The target is the antitermination protein from an unclassified Alexandravirus.

Target sequence, possibly a single domain of the protein: MFLAWFKYRRAKKRNEFMAEVVSAIAKLNQRDRDLLCRAISLPATADGLFALTNMPRKELAVQCNQYYAHVSGNKWNVYDAFCKVIHTARKGK

Starting minibinder sequence: SDKEEIRRELQELRREIEEIKRRPPRSEEAREAQRHIQGKLDTIQRLEEVLREDPDPTIRRLLEMMIRQLQEQVEEYRREFLGQ

Predicted starting complex, target first:
């Protein structure tokens, strides 16, 4: 299997996940986007959201307390994971 | 403006797609690269359609950043696999 084939296949999967993350962000209001970014130590700006969209699935699972679901092969949903993080952030304030 | 620059870049990319479609692929790797490039360009088109709906400023900026990233990836793939 050629290295070039691995590069673009990996890039394709990354773009598909990135689109899921953007869709999840678009469903949130601005206050919740800000809470989400701050909860995972990102700037509450478009740059922070862009960094979030570029985060590998494994790293995002860690940040959103979905690591056990990820490593167990259980399906987890990005939007639901964001909502859980936001809910926790609201309770702590 | 960023809107004008993005539109111009997308027009250039569309012309490149049409040229790629006319050129027969030379290998299975080239066919896979053409399919991958087409998928990215279709994604860019869909993001542009969302952008035209005047989303909130945060989502607009995010979509613009995503489109630029995809365009850069297409140019890299085209140079590596098709533009040599």
């Amino acid at each position: 299997m050629f290295l070039a084939w691995f590069k673009y296949r990996r890039a394709k999967k990354r773009n598909e996940f990135m689109a899921e993350v953007v869709s999840a962000i678009a469903k949130l209001n601005q206050r919740d986007r800000d809470l989400l970014c701050r909860a995972i130590s990102l700037p509450a700006t478009a740059d922070g959201l862009f960094a979030l969209t570029n985060m590998p699935r494994k790293e995002l699972a860690v940040q959103c307390n979905q690591y056990y679901a990820h490593v167990s092969g259980n399906k987890w949903n990005v939007y639901d994971a964001f909502c859980k993080v936001i809910h926790t952030a609201r309770k702590g304030k | 403006s960023d809107k004008e620059e993005i539109r111009r870049e997308l027009q250039e990319l569309r012309r490149e797609i049409e040229e790629i479609k006319r050129r027969p692929p030379r290998s299975e790797e080239a066919r896979e690269a053409q399919r991958h490039i087409q998928g990215k360009l279709d994604t860019i088109q869909r993001l542009e359609e969302v952008l035209r709906e005047d989303p909130d400023p945060t989502i607009r900026r995010l979509l613009e950043m995503m489109i630029r990233q995809l365009q850069e990836q297409v140019e890299e793939y085209r140079r590596e696999f098709l533009g040599q």

All structures here are modeled, and each outcome is a prediction drawn from the modeled interface, not a measurement.

The first variant applies T58Y and F81L to the starting binder, which serves as the reference until a variant outranks it. Binder T58, in helix 3, hydrogen-bonds to target Q30, while F81 has no steady contact. The variant ranks lower and cannot be placed reliably on the target. Losing the Q30 bond may contribute, but the two substitutions cannot be separated.

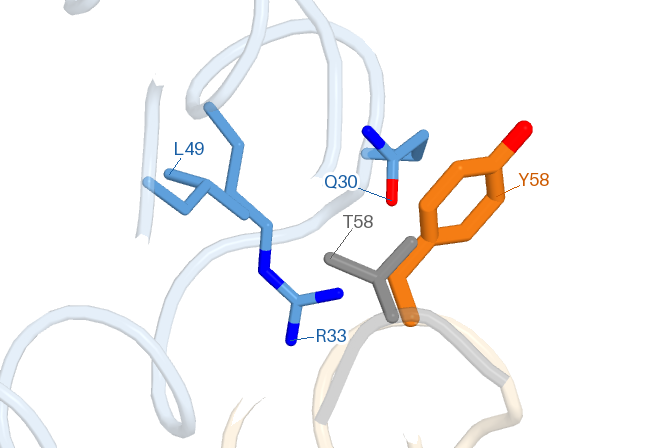
T58Y near target Q30, R33 and L49, with the old side chain in gray, the new one in orange and target residues in blue. Dashes in these pictures mark polar contacts in a single prediction; some don't hold up in repeat predictions, and the text doesn't count them.

D56E and M65Q alter a binder loop aspartate that forms a salt bridge with target R33 and a helix 3 methionine that rests on target F50. The pair is predicted to be deleterious. No dependable binding mode emerges, perhaps because glutamine covers the aromatic ring less well or the longer acid fits the loop poorly.

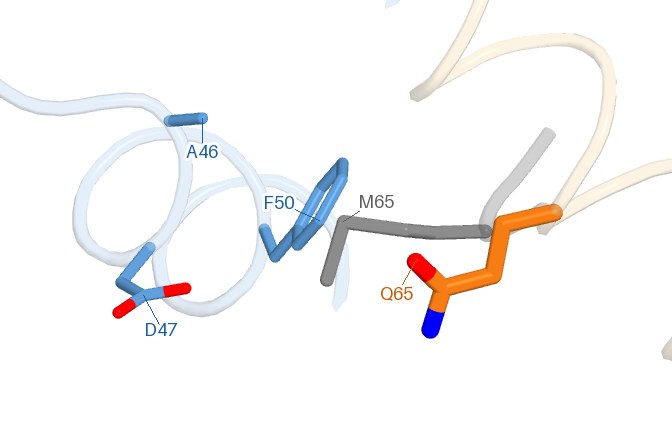
M65Q beside target A46, D47 and F50.

L62A shortens a helix 3 leucine nestled among target I25, L49, F50 and T53. It is predicted to impair binding, and the binder's placement becomes uncertain. A methyl group probably cannot fill this largely hydrophobic patch.

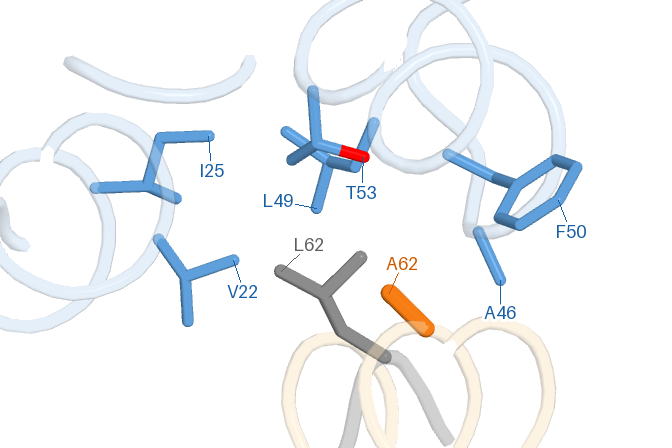
L62A among target I25, L49, F50 and T53.

D56P replaces the loop aspartate paired with target R33. This variant ranks lower, with no well-defined complex. Proline cannot form the salt bridge and also restricts the backbone, and either effect could matter.

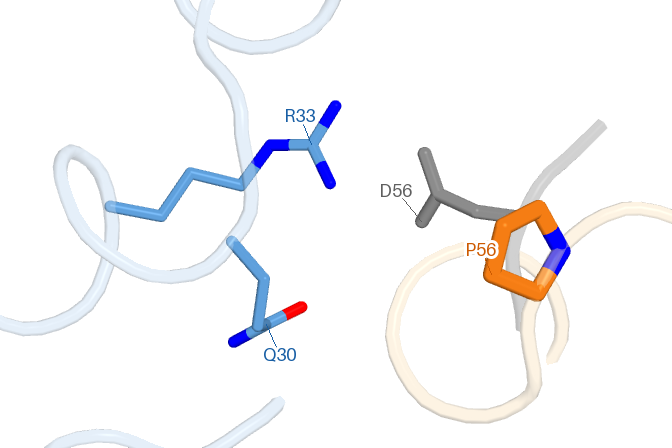
D56P near target Q30 and R33.

M66S changes a helix 3 methionine lying against target M18, V22 and F50. The substitution is predicted to be strongly beneficial, and the variant becomes the reference. Serine only grazes those residues, while binder M65 gains contact with target A46 and binder L70 with target M18. Despite its hydrophobic surroundings, methionine may be too bulky here to let the helix settle.

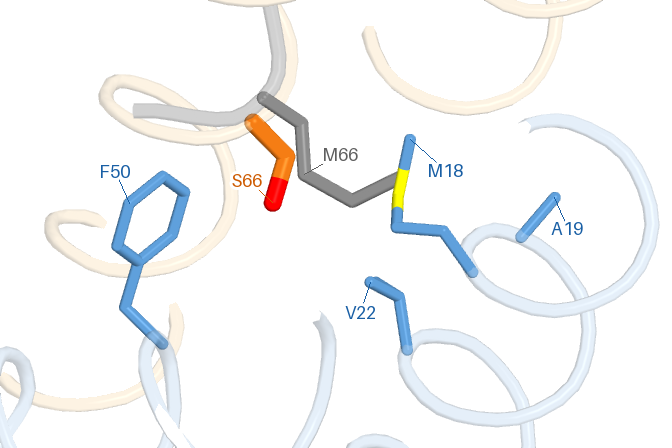
M66S facing target M18, V22 and F50.

K40N and S66N come next. Binder K40, in helix 2, only brushes target A11 and N15, and S66 sits loosely by target M18, V22 and F50. Together they are predicted to improve binding, and both are carried forward. N40 hydrogen-bonds to target N15, while N66 contacts target M18 and F50 and hydrogen-bonds to T53. Binder L70 and Q73 also regain their contacts with target N15, and binder H36 its bond to the target Y8 backbone. The compact amides seem to reach polar partners without crowding, though neither is tested alone.

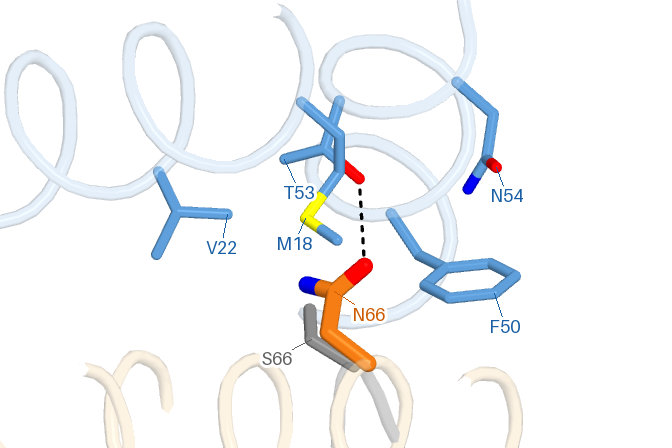
S66N with target M18, F50 and T53.

L47Y, M65F and N66F introduce aromatic rings. Binder L47, in helix 2, touches target V22; M65 lies over target A46, D47 and F50; and N66 meets target M18, F50 and T53. The variant ranks far lower. Its placement is too uncertain to assign contacts, but overcrowding would fit the earlier benefit of shrinking position 66.

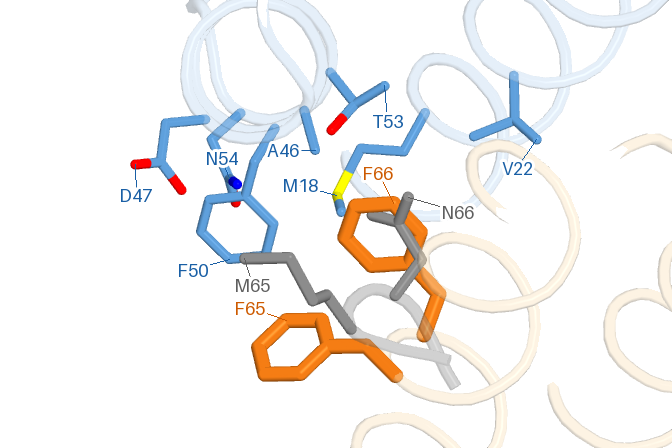
N66F and M65F near target M18, D47, F50 and T53.

Another variant combines E32I, R46I, I59Q and E76Q. In helix 2, E32 hydrogen-bonds to target W5 and R46 skims target A19. In helix 3, I59 sits against target I25, A26 and R33, and E76 has no steady partner. The set is predicted to be strongly deleterious. I32 touches target A4, W5 and Y8, and Q59 bonds to the target V22 backbone but leaves I25 and R33. Binder Q73 loses target N15, and binder Y77 and F81 lose target Y8. A polar group in a nonpolar site may be part of the cost, alongside these more distant losses.

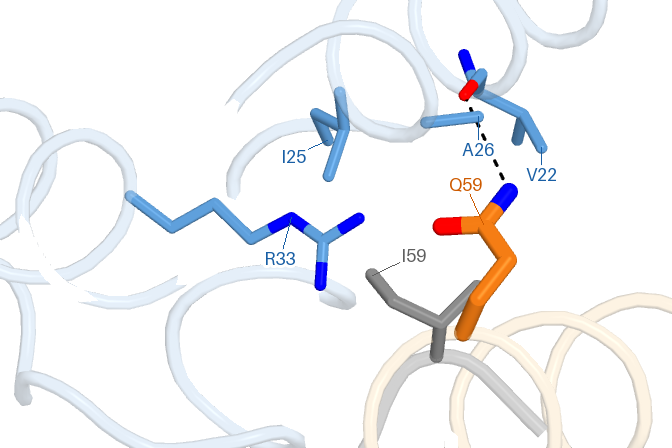
I59Q beside target V22, I25, A26 and R33.

I59L and F81Y alter the same isoleucine and a helix 3 phenylalanine that, in this reference, touches target A4 and Y8. The result is predicted to be neutral, so the reference stands. L59 keeps only target A26, and Y81 only target A4. The missing contacts appear dispensable, at least while position 59 stays hydrophobic.

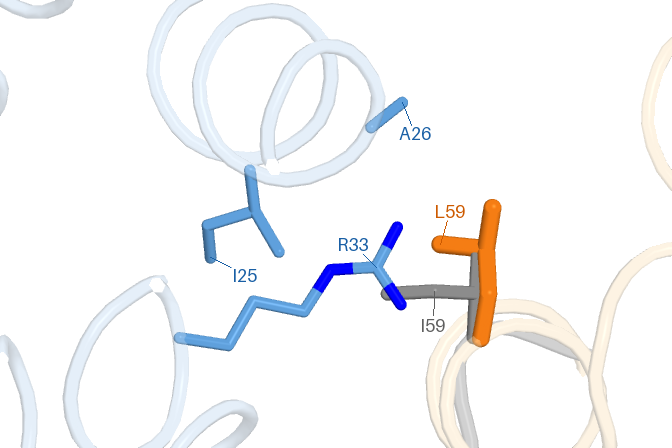
I59L beside target I25, A26 and R33.

H36Y, R61Q and E80A are tried together. Binder H36, in helix 2, bonds to the backbone of target Y8 and R9 and touches K12. In helix 3, R61 contacts target A46 and E80 grazes target Y8. The ranking is essentially unchanged, and none is kept. Y36 lies along target Y8, A11 and K12 and bonds to N15, possibly offsetting the lost backbone bonds, while Q61 still reaches target A46.

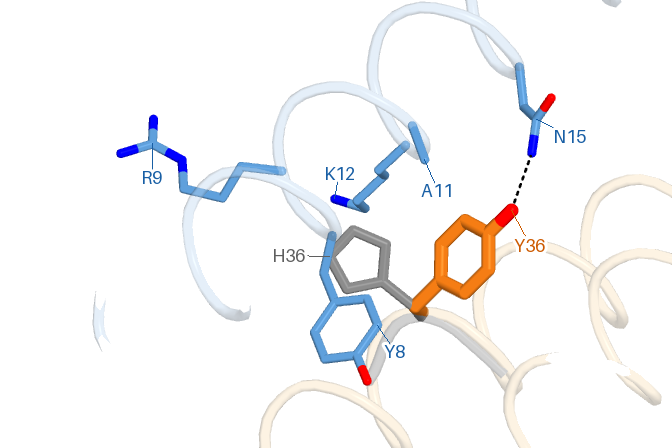
H36Y with target Y8, R9, A11, K12 and N15.

L62I, L70A and E80V all fall in helix 3. L62 occupies the patch of target I25, L49, F50 and T53, L70 rests on target N15 and M18, and E80 lightly meets target Y8. Predicted binding is greatly impaired. I62 retains only target L49 and F50, and neither A70 nor V80 holds a contact. Reduced packing at the two leucine sites probably outweighs gains elsewhere, such as a bond from binder N66 to target N54.

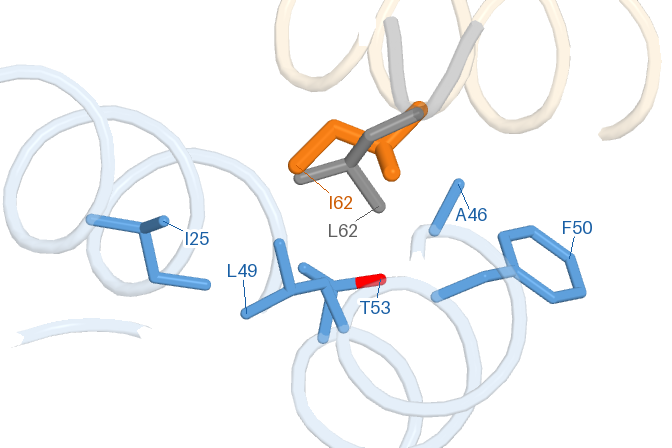
L62I among target I25, L49, F50 and T53.

The next variant carries H36Q, E53S, R61D and F81I. H36 engages target Y8, R9 and K12, R61 touches target A46, and F81 touches target A4 and Y8; E53, in helix 2, has no steady contact. It ranks higher and becomes the reference. Q36 lies against target Y8 and K12 without the backbone bonds, D61 scarcely reaches target A46, and S53 and I81 have no steady partners. These contacts do not explain the gain.

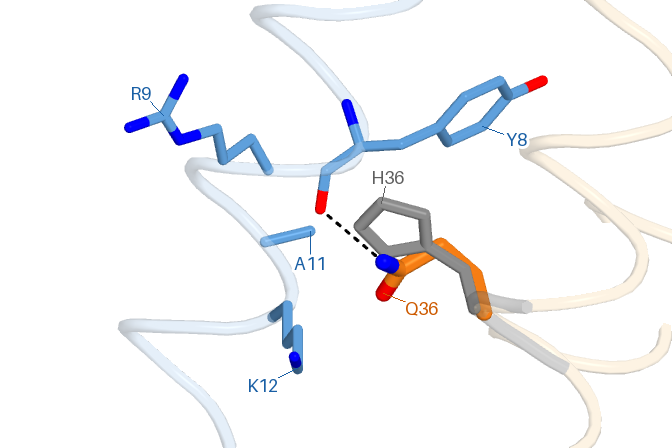
H36Q near target Y8, R9 and K12.

Q36D, P57A, D61Q and E75R follow. Q36 contacts target Y8 and K12, D61 skims target A46, and P57 and E75, in helix 3, hold no contacts. The combination is predicted to be deleterious. Q61 meets target A46 more fully, but D36 hardly reaches target Y8, and binder E80 loses the salt bridge it makes with target K7 in the reference. Aspartate may be too short for position 36.

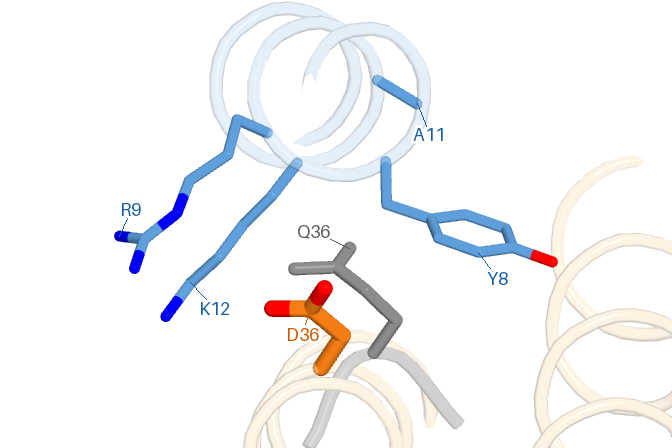
Q36D near target Y8, R9 and K12.

M65K alone replaces the methionine spanning target A46, D47 and F50. It is predicted to be neutral and is not adopted. Lysine keeps these contacts and adds a salt bridge to target D47. Its aliphatic stem apparently stands in for methionine, while the cost of stripping water from the charges may cancel the benefit of pairing them.

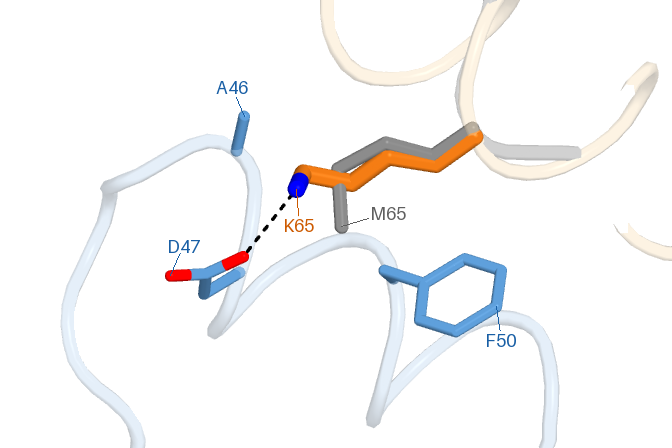
M65K beside target A46, D47 and F50.

E32Y, L70A and E80L each change a contact residue. E32 touches target W5 and Y8, L70 touches target N15 and M18, and E80 pairs with target K7 and hydrogen-bonds to Y8. This variant ranks much lower. Y32 lies on target A4, K7 and Y8, whereas A70 and L80 disengage and binder Q73 loses its bond to target N15. Both variants containing L70A fare badly, which suggests the leucine matters, although both also remove E80.

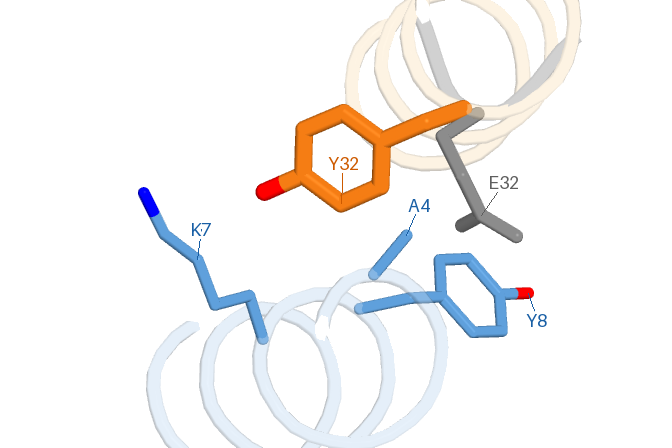
E32Y near target A4, K7 and Y8, with the old binder superimposed on the new pose.

E16Q, Q36E, N66L and Q69E span all three binder helices. E16 has no steady contact, and Q36 lies on target Y8 and K12. N66 and Q69 both touch target F50 and bond to target T53 and N54, respectively. The substitutions are predicted to impair binding severely. The binder shifts: L66 contacts target M18 and V22, E69 only grazes target F50 and N54, binder L62 leaves target I25, and binder M65 leaves target A46 and D47. The two amides may normally hold helix 3 in register through their hydrogen bonds.

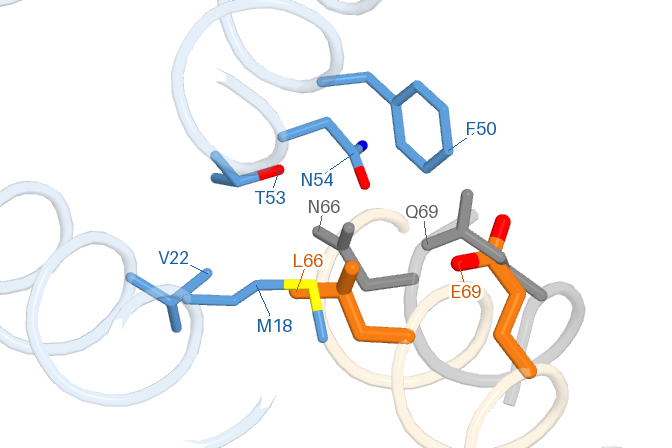
N66L and Q69E with target M18, V22, F50, T53 and N54.

D56E, M65Y and Q69S change the loop partner of target R33, the methionine over target A46, D47 and F50, and the glutamine bonded to target N54. The predicted effect is strongly deleterious. E56 preserves the salt bridge, but Y65 touches only target F50, S69 makes no steady contact, and binder N66 loses target F50 and T53. The damage therefore seems to lie in helix 3 more than in the loop.

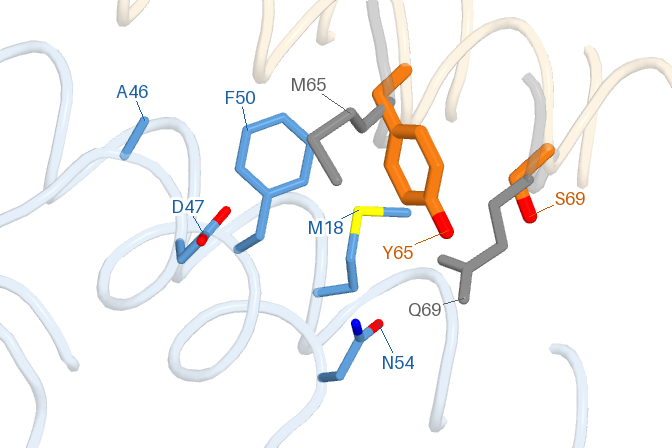
M65Y and Q69S near target A46, D47, F50 and N54.

I44L, M65K and E76D are combined. M65 covers target A46, D47 and F50, while I44 in helix 2 and E76 in helix 3 lack steady contacts. The variant ranks higher, and all three substitutions are kept. K65 pairs with target D47 and rests on F50, and D76 forms a salt bridge with target K7 and a backbone hydrogen bond with Y8. L44 stays off the target, but its helix gains contacts with target W5, R9 and N15, while binder L70 loses target M18. Since M65K alone is predicted to be neutral, the gain likely involves E76D, I44L or their interplay with it.

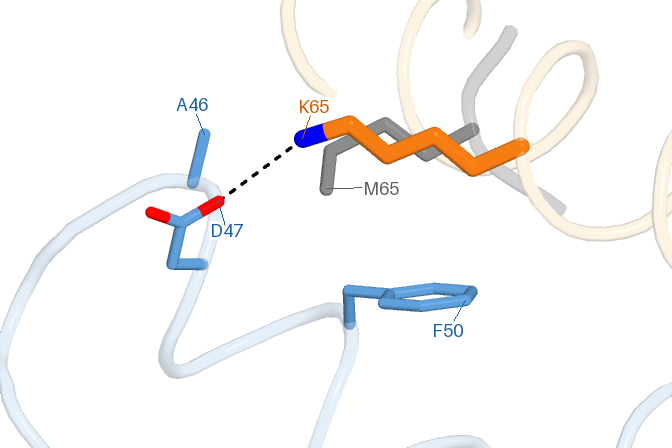
M65K with target A46, D47 and F50.

This variant is the best design overall and ranks far higher than the start. It carries H36Q, K40N, I44L, E53S, R61D, M65K, M66N, E76D and F81I.

Final sequence: SDKEEIRRELQELRREIEEIKRRPPRSEEAREAQRQIQGNLDTLQRLEEVLRSDPDPTIRDLLEKNIRQLQEQVEDYRREILGQ

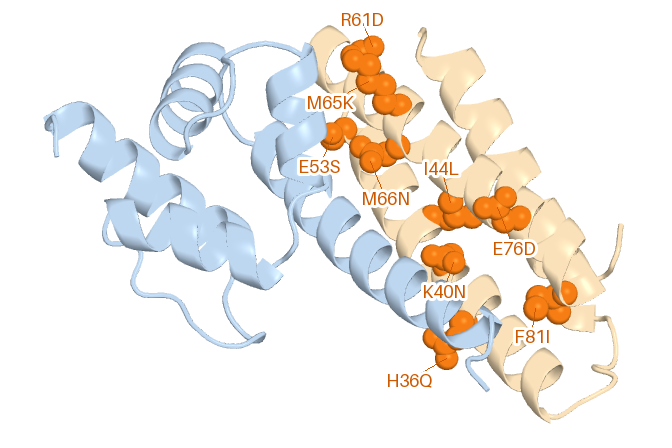
The final complex, with the target in pale blue, the binder in pale orange and side chains that differ from the start as orange spheres.

The predictions favor a binder that meets this target with helices 2 and 3, with leucine at 62 filling the patch of target I25, L49, F50 and T53. Aliphatic residues at binder 59 and 70 also appear preferred, on evidence from combined substitutions. Position 66 suits a small polar residue, with asparagine reaching target T53, and glutamine at 69 supplies the neighboring bond to target N54. Position 65 accepts a flexible methionine or lysine over target F50.

Around this center, the favored design pairs binder D56 with target R33, binder D76 and E80 with target K7, and binder N40 and Q73 with target N15, and keeps a side chain at 36 long enough to lie on target Y8. The clearest things to avoid are alanine at 62, proline at 56 and a bulky hydrophobic residue at 66. Aromatic rings at 65, alanine at 70 and replacements of Q69 occur only in variants that rank much lower, though none is tested alone.